# Shaping an antibody against fluoroacetyl-CoA thioesterase

A protein surface that mixes acidic, basic and nonpolar side chains poses an awkward chemical problem: a binder must cover greasy patches while compensating nearby charges for the water they lose. This site, formed mostly by β-strands of a fluoroacetyl-CoA thioesterase from Eubacteriales, is such a surface, and the binder is an antibody Fv. All structures and effects on binding described here come from computation, not experiment.

Target sequence: MDFGIKEGIKNTMEFTVTHADTADAAGNKGINVLASPVMICWIEQTCLKAVLPLLPEGYDTVGTSFNFLHLAATPVGQKVRVEAELTEVVKGKMLTFEVKVYDEKGKICKGTHGRAVVNREQFFGNL

Starting Fv: VH: EVKLEESGGGLVQPGRSMKLSCVASGFDFSKRYMNWVRQSPEKGLEWIAQIRSKSMDYETYYSDSVKGRFTISRDDSKSSVYLQMKNLRSEDMGIYYCTWRPERILNWGQGTSVTVSS VL: DVVMTQTPLSLPVSLGDQASISCRSSQSLEAFEGIYLLHWYLQKPGQSPKLLIHRASDRASGVPDRFSGSGSGTDFTLKISRVEAEDLGVYFCSQGLQFPPTFGGGTKLELK

Numbering runs sequentially along each chain, without an antibody numbering scheme. Each variant is built on the parent, the best design up to that point, and compared with it.

## Heavy-chain p.Glu103Gln

Predicted binding of p.Glu103Gln versus the parent: weaker. Heavy-chain Glu103, in CDR-H3, rests against target Val90, whereas the glutamine cannot be placed with confidence. The side chains are similar in shape, so charge may matter, though the contacts do not show why. The parent stays.

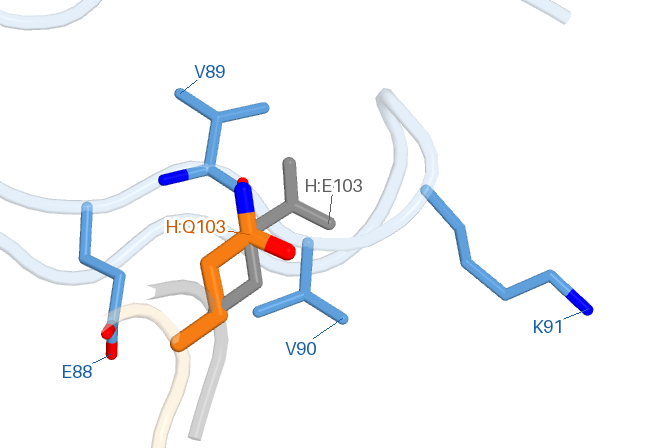
Heavy-chain p.Glu103Gln near target Glu88, Val89, Val90 and Lys91, with the old side chain gray, the new one orange and target residues blue. Dashes in these pictures mark polar contacts in a single prediction; the text counts only contacts that most of the models share.

## Heavy-chain p.Glu59Asp

With p.Glu59Asp, modelled association with the target is favored over the parent. This CDR-H2 position forms a salt bridge with target Lys110 before and after. The shorter aspartate may sacrifice less flexibility in pairing, but the unchanged contact offers no explanation itself. This variant becomes the parent.

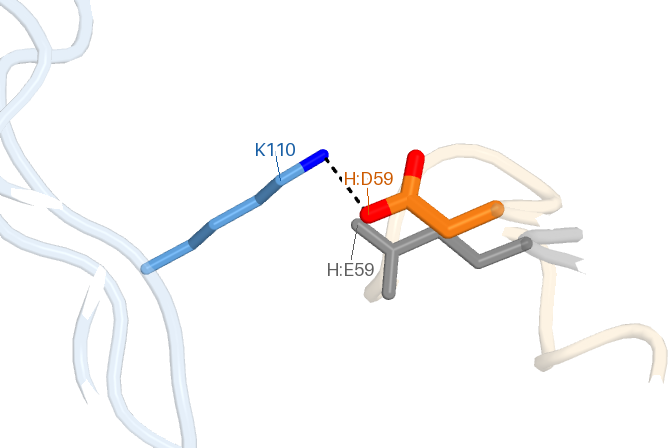
Heavy-chain p.Glu59Asp beside target Lys110.

## Heavy-chain p.Arg32Lys + light-chain p.Arg55Glu

This pair is expected to leave the antibody binding more tightly, and it is carried forward. In CDR-H1, heavy-chain Lys32 keeps arginine's salt bridge with target Glu7 but loses its hydrogen bond to the target Thr87 backbone.

In CDR-L2, light-chain Arg55 crowds target Lys91, positive against positive. The glutamate lies against target Val90 and Lys91, while light-chain Asp58 gains a salt bridge to that lysine. Relieved repulsion is a plausible reason, although this variant cannot separate the substitutions.

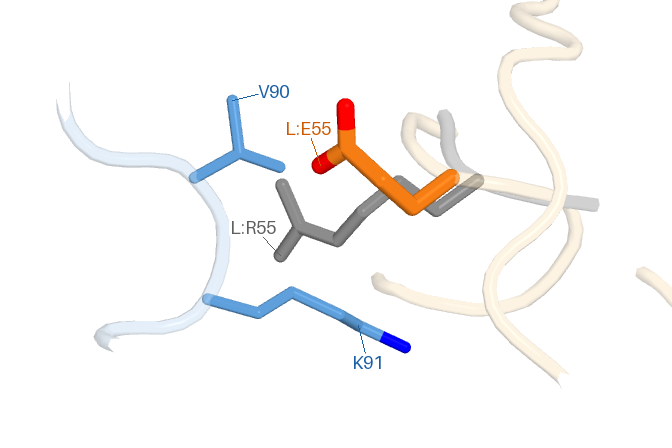
Light-chain p.Arg55Glu beside target Val90 and Lys91.

## Heavy-chain p.Met56Leu + light-chain p.Phe32Tyr

Against the parent, the pair is computed to bind more weakly, and it is dropped. Heavy-chain Met56, in CDR-H2, lies across target Glu98, Lys100 and Lys110; the branched leucine misses Lys100.

Light-chain Phe32, in CDR-L1, nestles among target Val62, Thr64, Lys93, Met94, Ala116 and Val118. Tyrosine loses Met94 and brings a hydroxyl to largely nonpolar surroundings. Either loss of packing could outweigh the hydrogen bond that heavy-chain Ser53 gains to target Glu98.

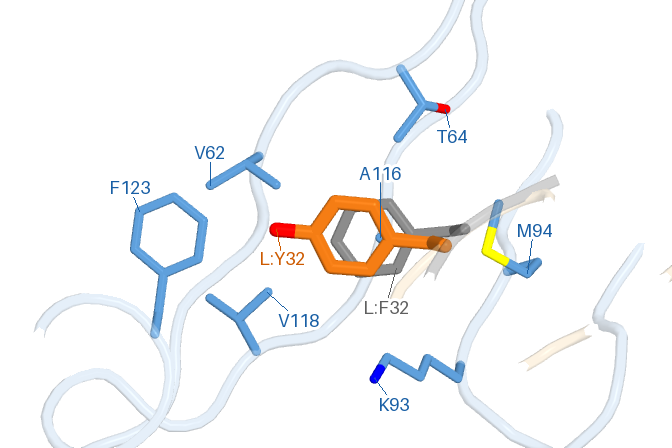
Light-chain p.Phe32Tyr among target Val62, Thr64, Lys93, Met94, Ala116, Val118 and Phe123.

## Heavy-chain p.Asp57Trp

For p.Asp57Trp, predicted association is strongly disfavored, so the parent stands. Heavy-chain Asp57, in CDR-H2, forms salt bridges with target Lys107 and Lys110. Tryptophan touches those lysines and reaches target Leu71, and heavy-chain Met56 gains contact with target Gly111. A neutral ring cannot balance positive charge, however, and the added packing seems a poor substitute for ion pairing.

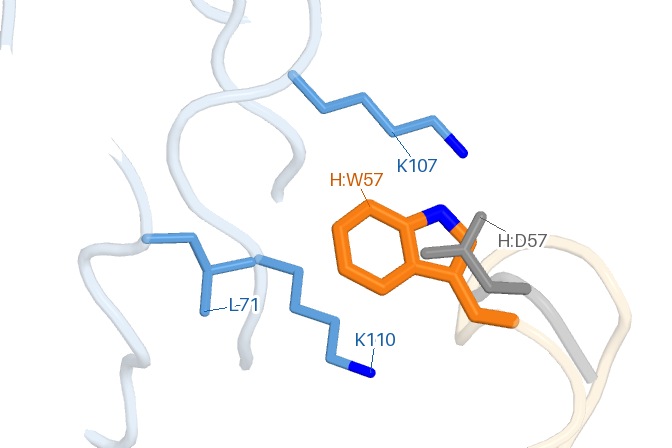
Heavy-chain p.Asp57Trp with target Leu71, Lys107 and Lys110.

## Heavy-chain p.Arg101His + light-chain p.Glu55Phe

In the model, these substitutions leave the antibody binding more tightly, and they enter the parent. Heavy-chain Arg101, in CDR-H3, contacts and ion-pairs with target Glu88, which histidine only grazes.

Light-chain Phe55 meets target Val90 and Lys91, as the glutamate does, but offers a broad nonpolar face to the valine and the lysine's hydrocarbon stem. Meanwhile, heavy-chain Glu103 gains packing against target Val90 and a hydrogen bond to the Lys91 backbone, and heavy-chain Met56 meets target Gly111. Together these changes may repay the lost salt bridge.

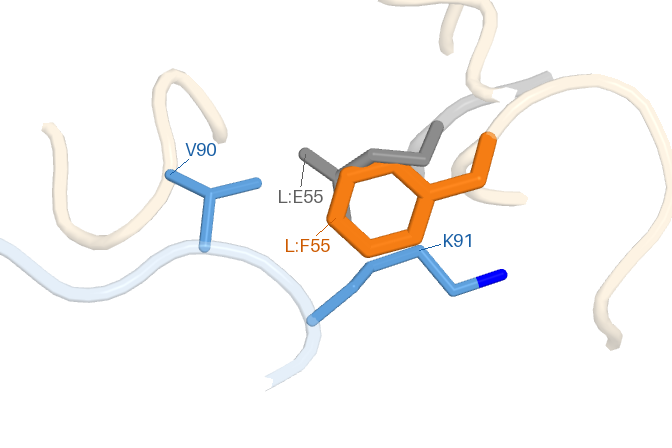
Light-chain p.Glu55Phe against target Val90 and Lys91.

## Heavy-chain p.Ser53Asn + light-chain p.Ala31Gly

Compared with the parent, predicted binding is stronger, and both substitutions are kept. Heavy-chain Ser53, in CDR-H2, hardly reaches target Glu98, whereas the longer asparagine hydrogen-bonds to it. In CDR-L1, replacing light-chain Ala31 with glycine gives up most contact with target Met94, but light-chain Leu37 now leans on that methionine. The benefit could come from the hydrogen bond, the repacking or both.

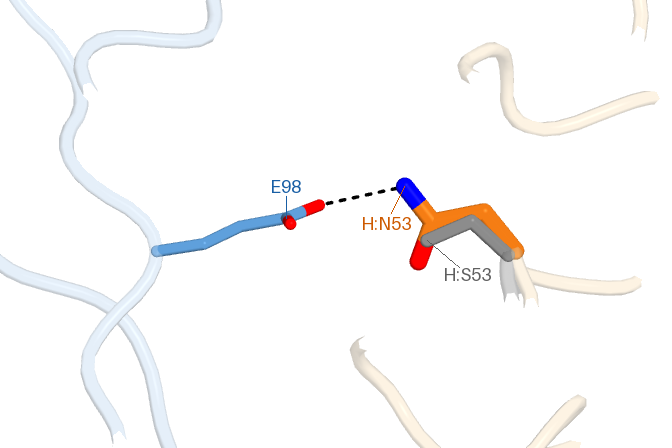
Heavy-chain p.Ser53Asn beside target Glu98.

## Heavy-chain p.Arg104Glu + light-chain p.Gly31Glu

With this pair, computed association is disfavored relative to the parent, which remains. Heavy-chain Arg104, in CDR-H3, lies along target Glu88 and forms a salt bridge with it. Glutamate carries the same charge as that partner and finds no lasting contact, although heavy-chain His101 picks up a hydrogen bond to Glu88.

Light-chain Glu31 touches target Met94, but light-chain Leu37 loses it. Light-chain Ile35 also leaves target Lys91, and heavy-chain Glu103 leaves target Val90. Both charge reversal and disturbed packing may contribute.

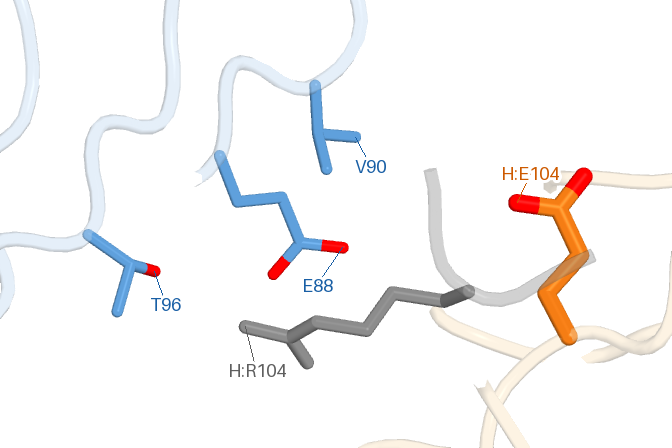
Heavy-chain p.Arg104Glu near target Glu88, Val90 and Thr96.

## Light-chain p.Gly31Arg + p.Asp58Asn

These substitutions probably leave the antibody binding less tightly, according to the model, and are discarded. Unlike glycine, light-chain Arg31 packs against target Met94 and hydrogen-bonds to target Thr64. Yet light-chain Phe32 and Ile35 lose target Lys93, and light-chain Leu37 again loses Met94, suggesting that bulk displaces neighbors. In CDR-L2, neutral light-chain Asn58 also forfeits aspartate's salt bridge with target Lys91, so the cause is uncertain.

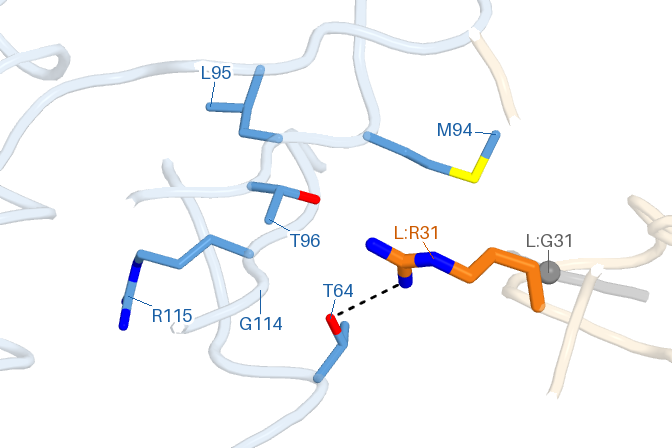
Light-chain p.Gly31Arg near target Thr64, Met94 and Thr96.

## Light-chain p.Phe55Arg

Expected binding of p.Phe55Arg versus the parent: weaker. Restoring the starting arginine removes the ring's contact with target Val90 and again sets a positive charge beside target Lys91. The salt bridge from light-chain Asp58 to that lysine disappears, as does packing by heavy-chain Glu103 and light-chain Leu37. This lone substitution supports the inference that a cation is poorly suited here. Phenylalanine stays.

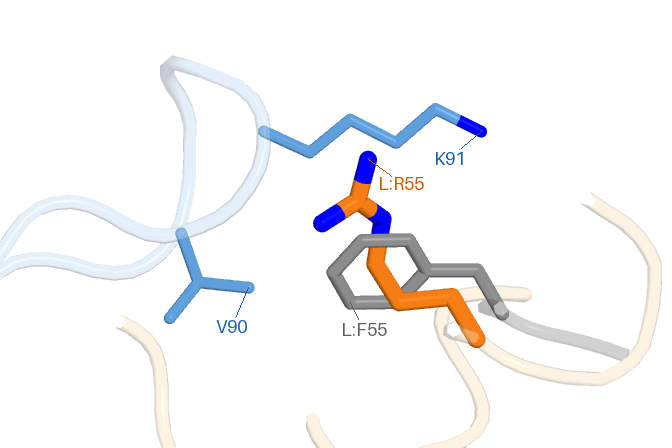
Light-chain p.Phe55Arg beside target Val90 and Lys91.

## Light-chain p.Gly31Asn + p.Phe55Ile

For this variant, modelled association is heavily disfavored, and the parent is retained. Light-chain Asn31, like glycine, only brushes target Met94, and light-chain Ile55 keeps phenylalanine's partners, target Val90 and Lys91.

The visible changes lie elsewhere in CDR-L1. Light-chain Phe32 trades target Met94 for Phe123, light-chain Glu33 loses its salt bridge with target Lys93, and light-chain Ile35 leaves target Lys91. The loop appears to shift, and either substitution could be responsible.

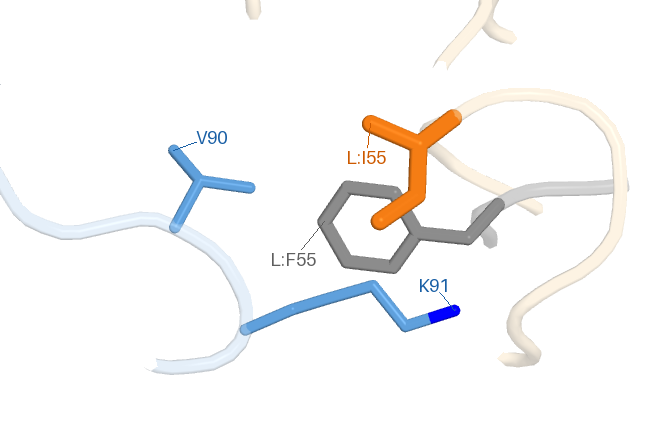
Light-chain p.Phe55Ile beside target Val90 and Lys91.

## Heavy-chain p.Lys31Asn + p.Asn53Lys

The pair is predicted to leave the antibody binding less tightly and is not kept. Heavy-chain Lys31, in CDR-H1, ion-pairs with target Glu85 despite lying near target Lys10; asparagine makes no stable contact. Heavy-chain Lys53 replaces asparagine's hydrogen bond to target Glu98 with salt bridges to Glu85 and Glu98. These attractive-looking contacts do not explain the outcome, though stripping water from the new lysine may be costly.

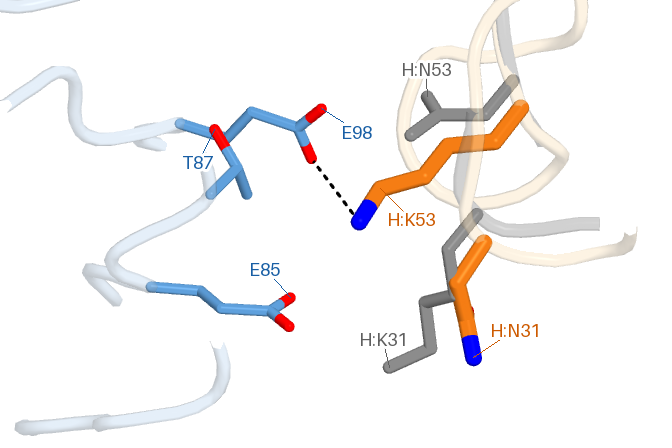
Heavy-chain p.Lys31Asn + p.Asn53Lys near target Glu85, Thr87 and Glu98.

## Heavy-chain p.Tyr33Leu + light-chain p.Gly31Leu

Relative to the parent, computed binding is much weaker, so neither substitution is adopted. Heavy-chain Tyr33, in CDR-H1, both lies against and hydrogen-bonds to target Glu98; leucine does neither. Heavy-chain Ser55 loses its hydrogen bond to Glu98 too, although heavy-chain Arg52 gains a salt bridge there.

Light-chain Leu31 adds contact with target Met94 while light-chain Phe32 loses target Lys93. Disruption around Glu98 is a likely cost, but the light-chain substitution may share it.

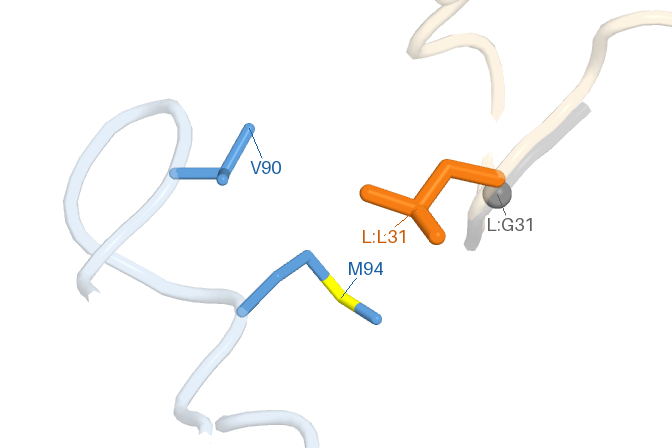
Light-chain p.Gly31Leu near target Val90 and Met94.

## Heavy-chain p.Tyr33His

With p.Tyr33His, predicted association is disfavored, and the parent is unchanged. Histidine preserves the hydrogen bond to target Glu98 but not tyrosine's packing, and heavy-chain Asn53 and Ser55 lose their bonds to that glutamate. As with leucine, the neighbors suffer, suggesting that tyrosine helps position the surrounding donors.

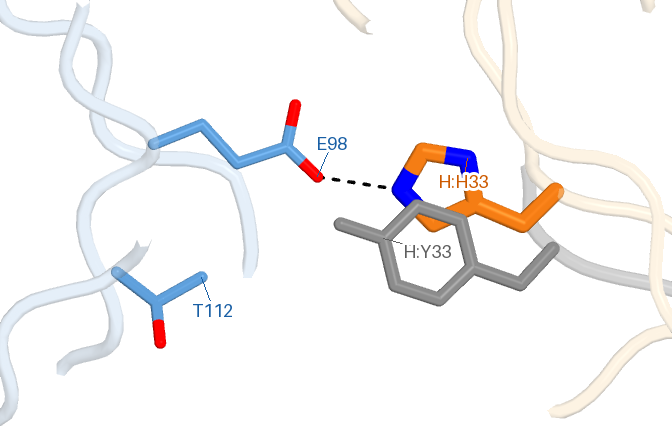
Heavy-chain p.Tyr33His near target Glu98 and Thr112.

## The resulting design

The best design carries heavy-chain p.Arg32Lys + p.Ser53Asn + p.Glu59Asp + p.Arg101His and light-chain p.Ala31Gly + p.Arg55Phe. It is predicted to bind far better than the starting Fv, with a confidently modelled interface.

Final Fv: VH: EVKLEESGGGLVQPGRSMKLSCVASGFDFSKKYMNWVRQSPEKGLEWIAQIRNKSMDYDTYYSDSVKGRFTISRDDSKSSVYLQMKNLRSEDMGIYYCTWHPERILNWGQGTSVTVSS VL: DVVMTQTPLSLPVSLGDQASISCRSSQSLEGFEGIYLLHWYLQKPGQSPKLLIHFASDRASGVPDRFSGSGSGTDFTLKISRVEAEDLGVYFCSQGLQFPPTFGGGTKLELK

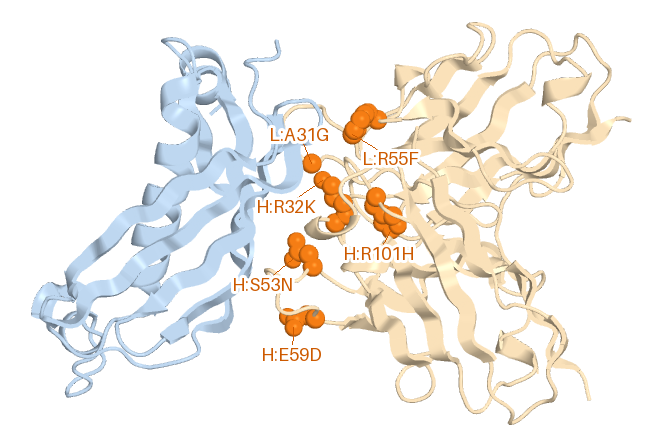
The whole final complex, with the target pale blue, the binder pale orange and side chains that differ from the start as orange spheres.

## What this target wants from a binder

The predictions favor acids facing the target's lysines: heavy-chain Asp57 and Asp59 at Lys107 and Lys110, light-chain Asp58 at Lys91, and light-chain Glu33 at Lys93. Conversely, heavy-chain Lys32, Lys31 and Arg104 meet target Glu7, Glu85 and Glu88, respectively. Target Glu98 appears best served by neutral donors, heavy-chain Tyr33, Asn53 and Ser55, with heavy-chain Met56 packed alongside.

The favored design places light-chain Phe32 on the nonpolar patch around target Val62, Met94 and Val118, and light-chain Phe55 and heavy-chain Glu103 against target Val90. A small residue at light-chain position 31 seems preferable, although larger ones appear only alongside another substitution.

The predictions argue against a cation at light-chain position 55, trading heavy-chain Asp57 for aromatic bulk, neutralizing heavy-chain Glu103 and shrinking heavy-chain Tyr33. They also suggest that a new contact is worth little if the surrounding ones are lost.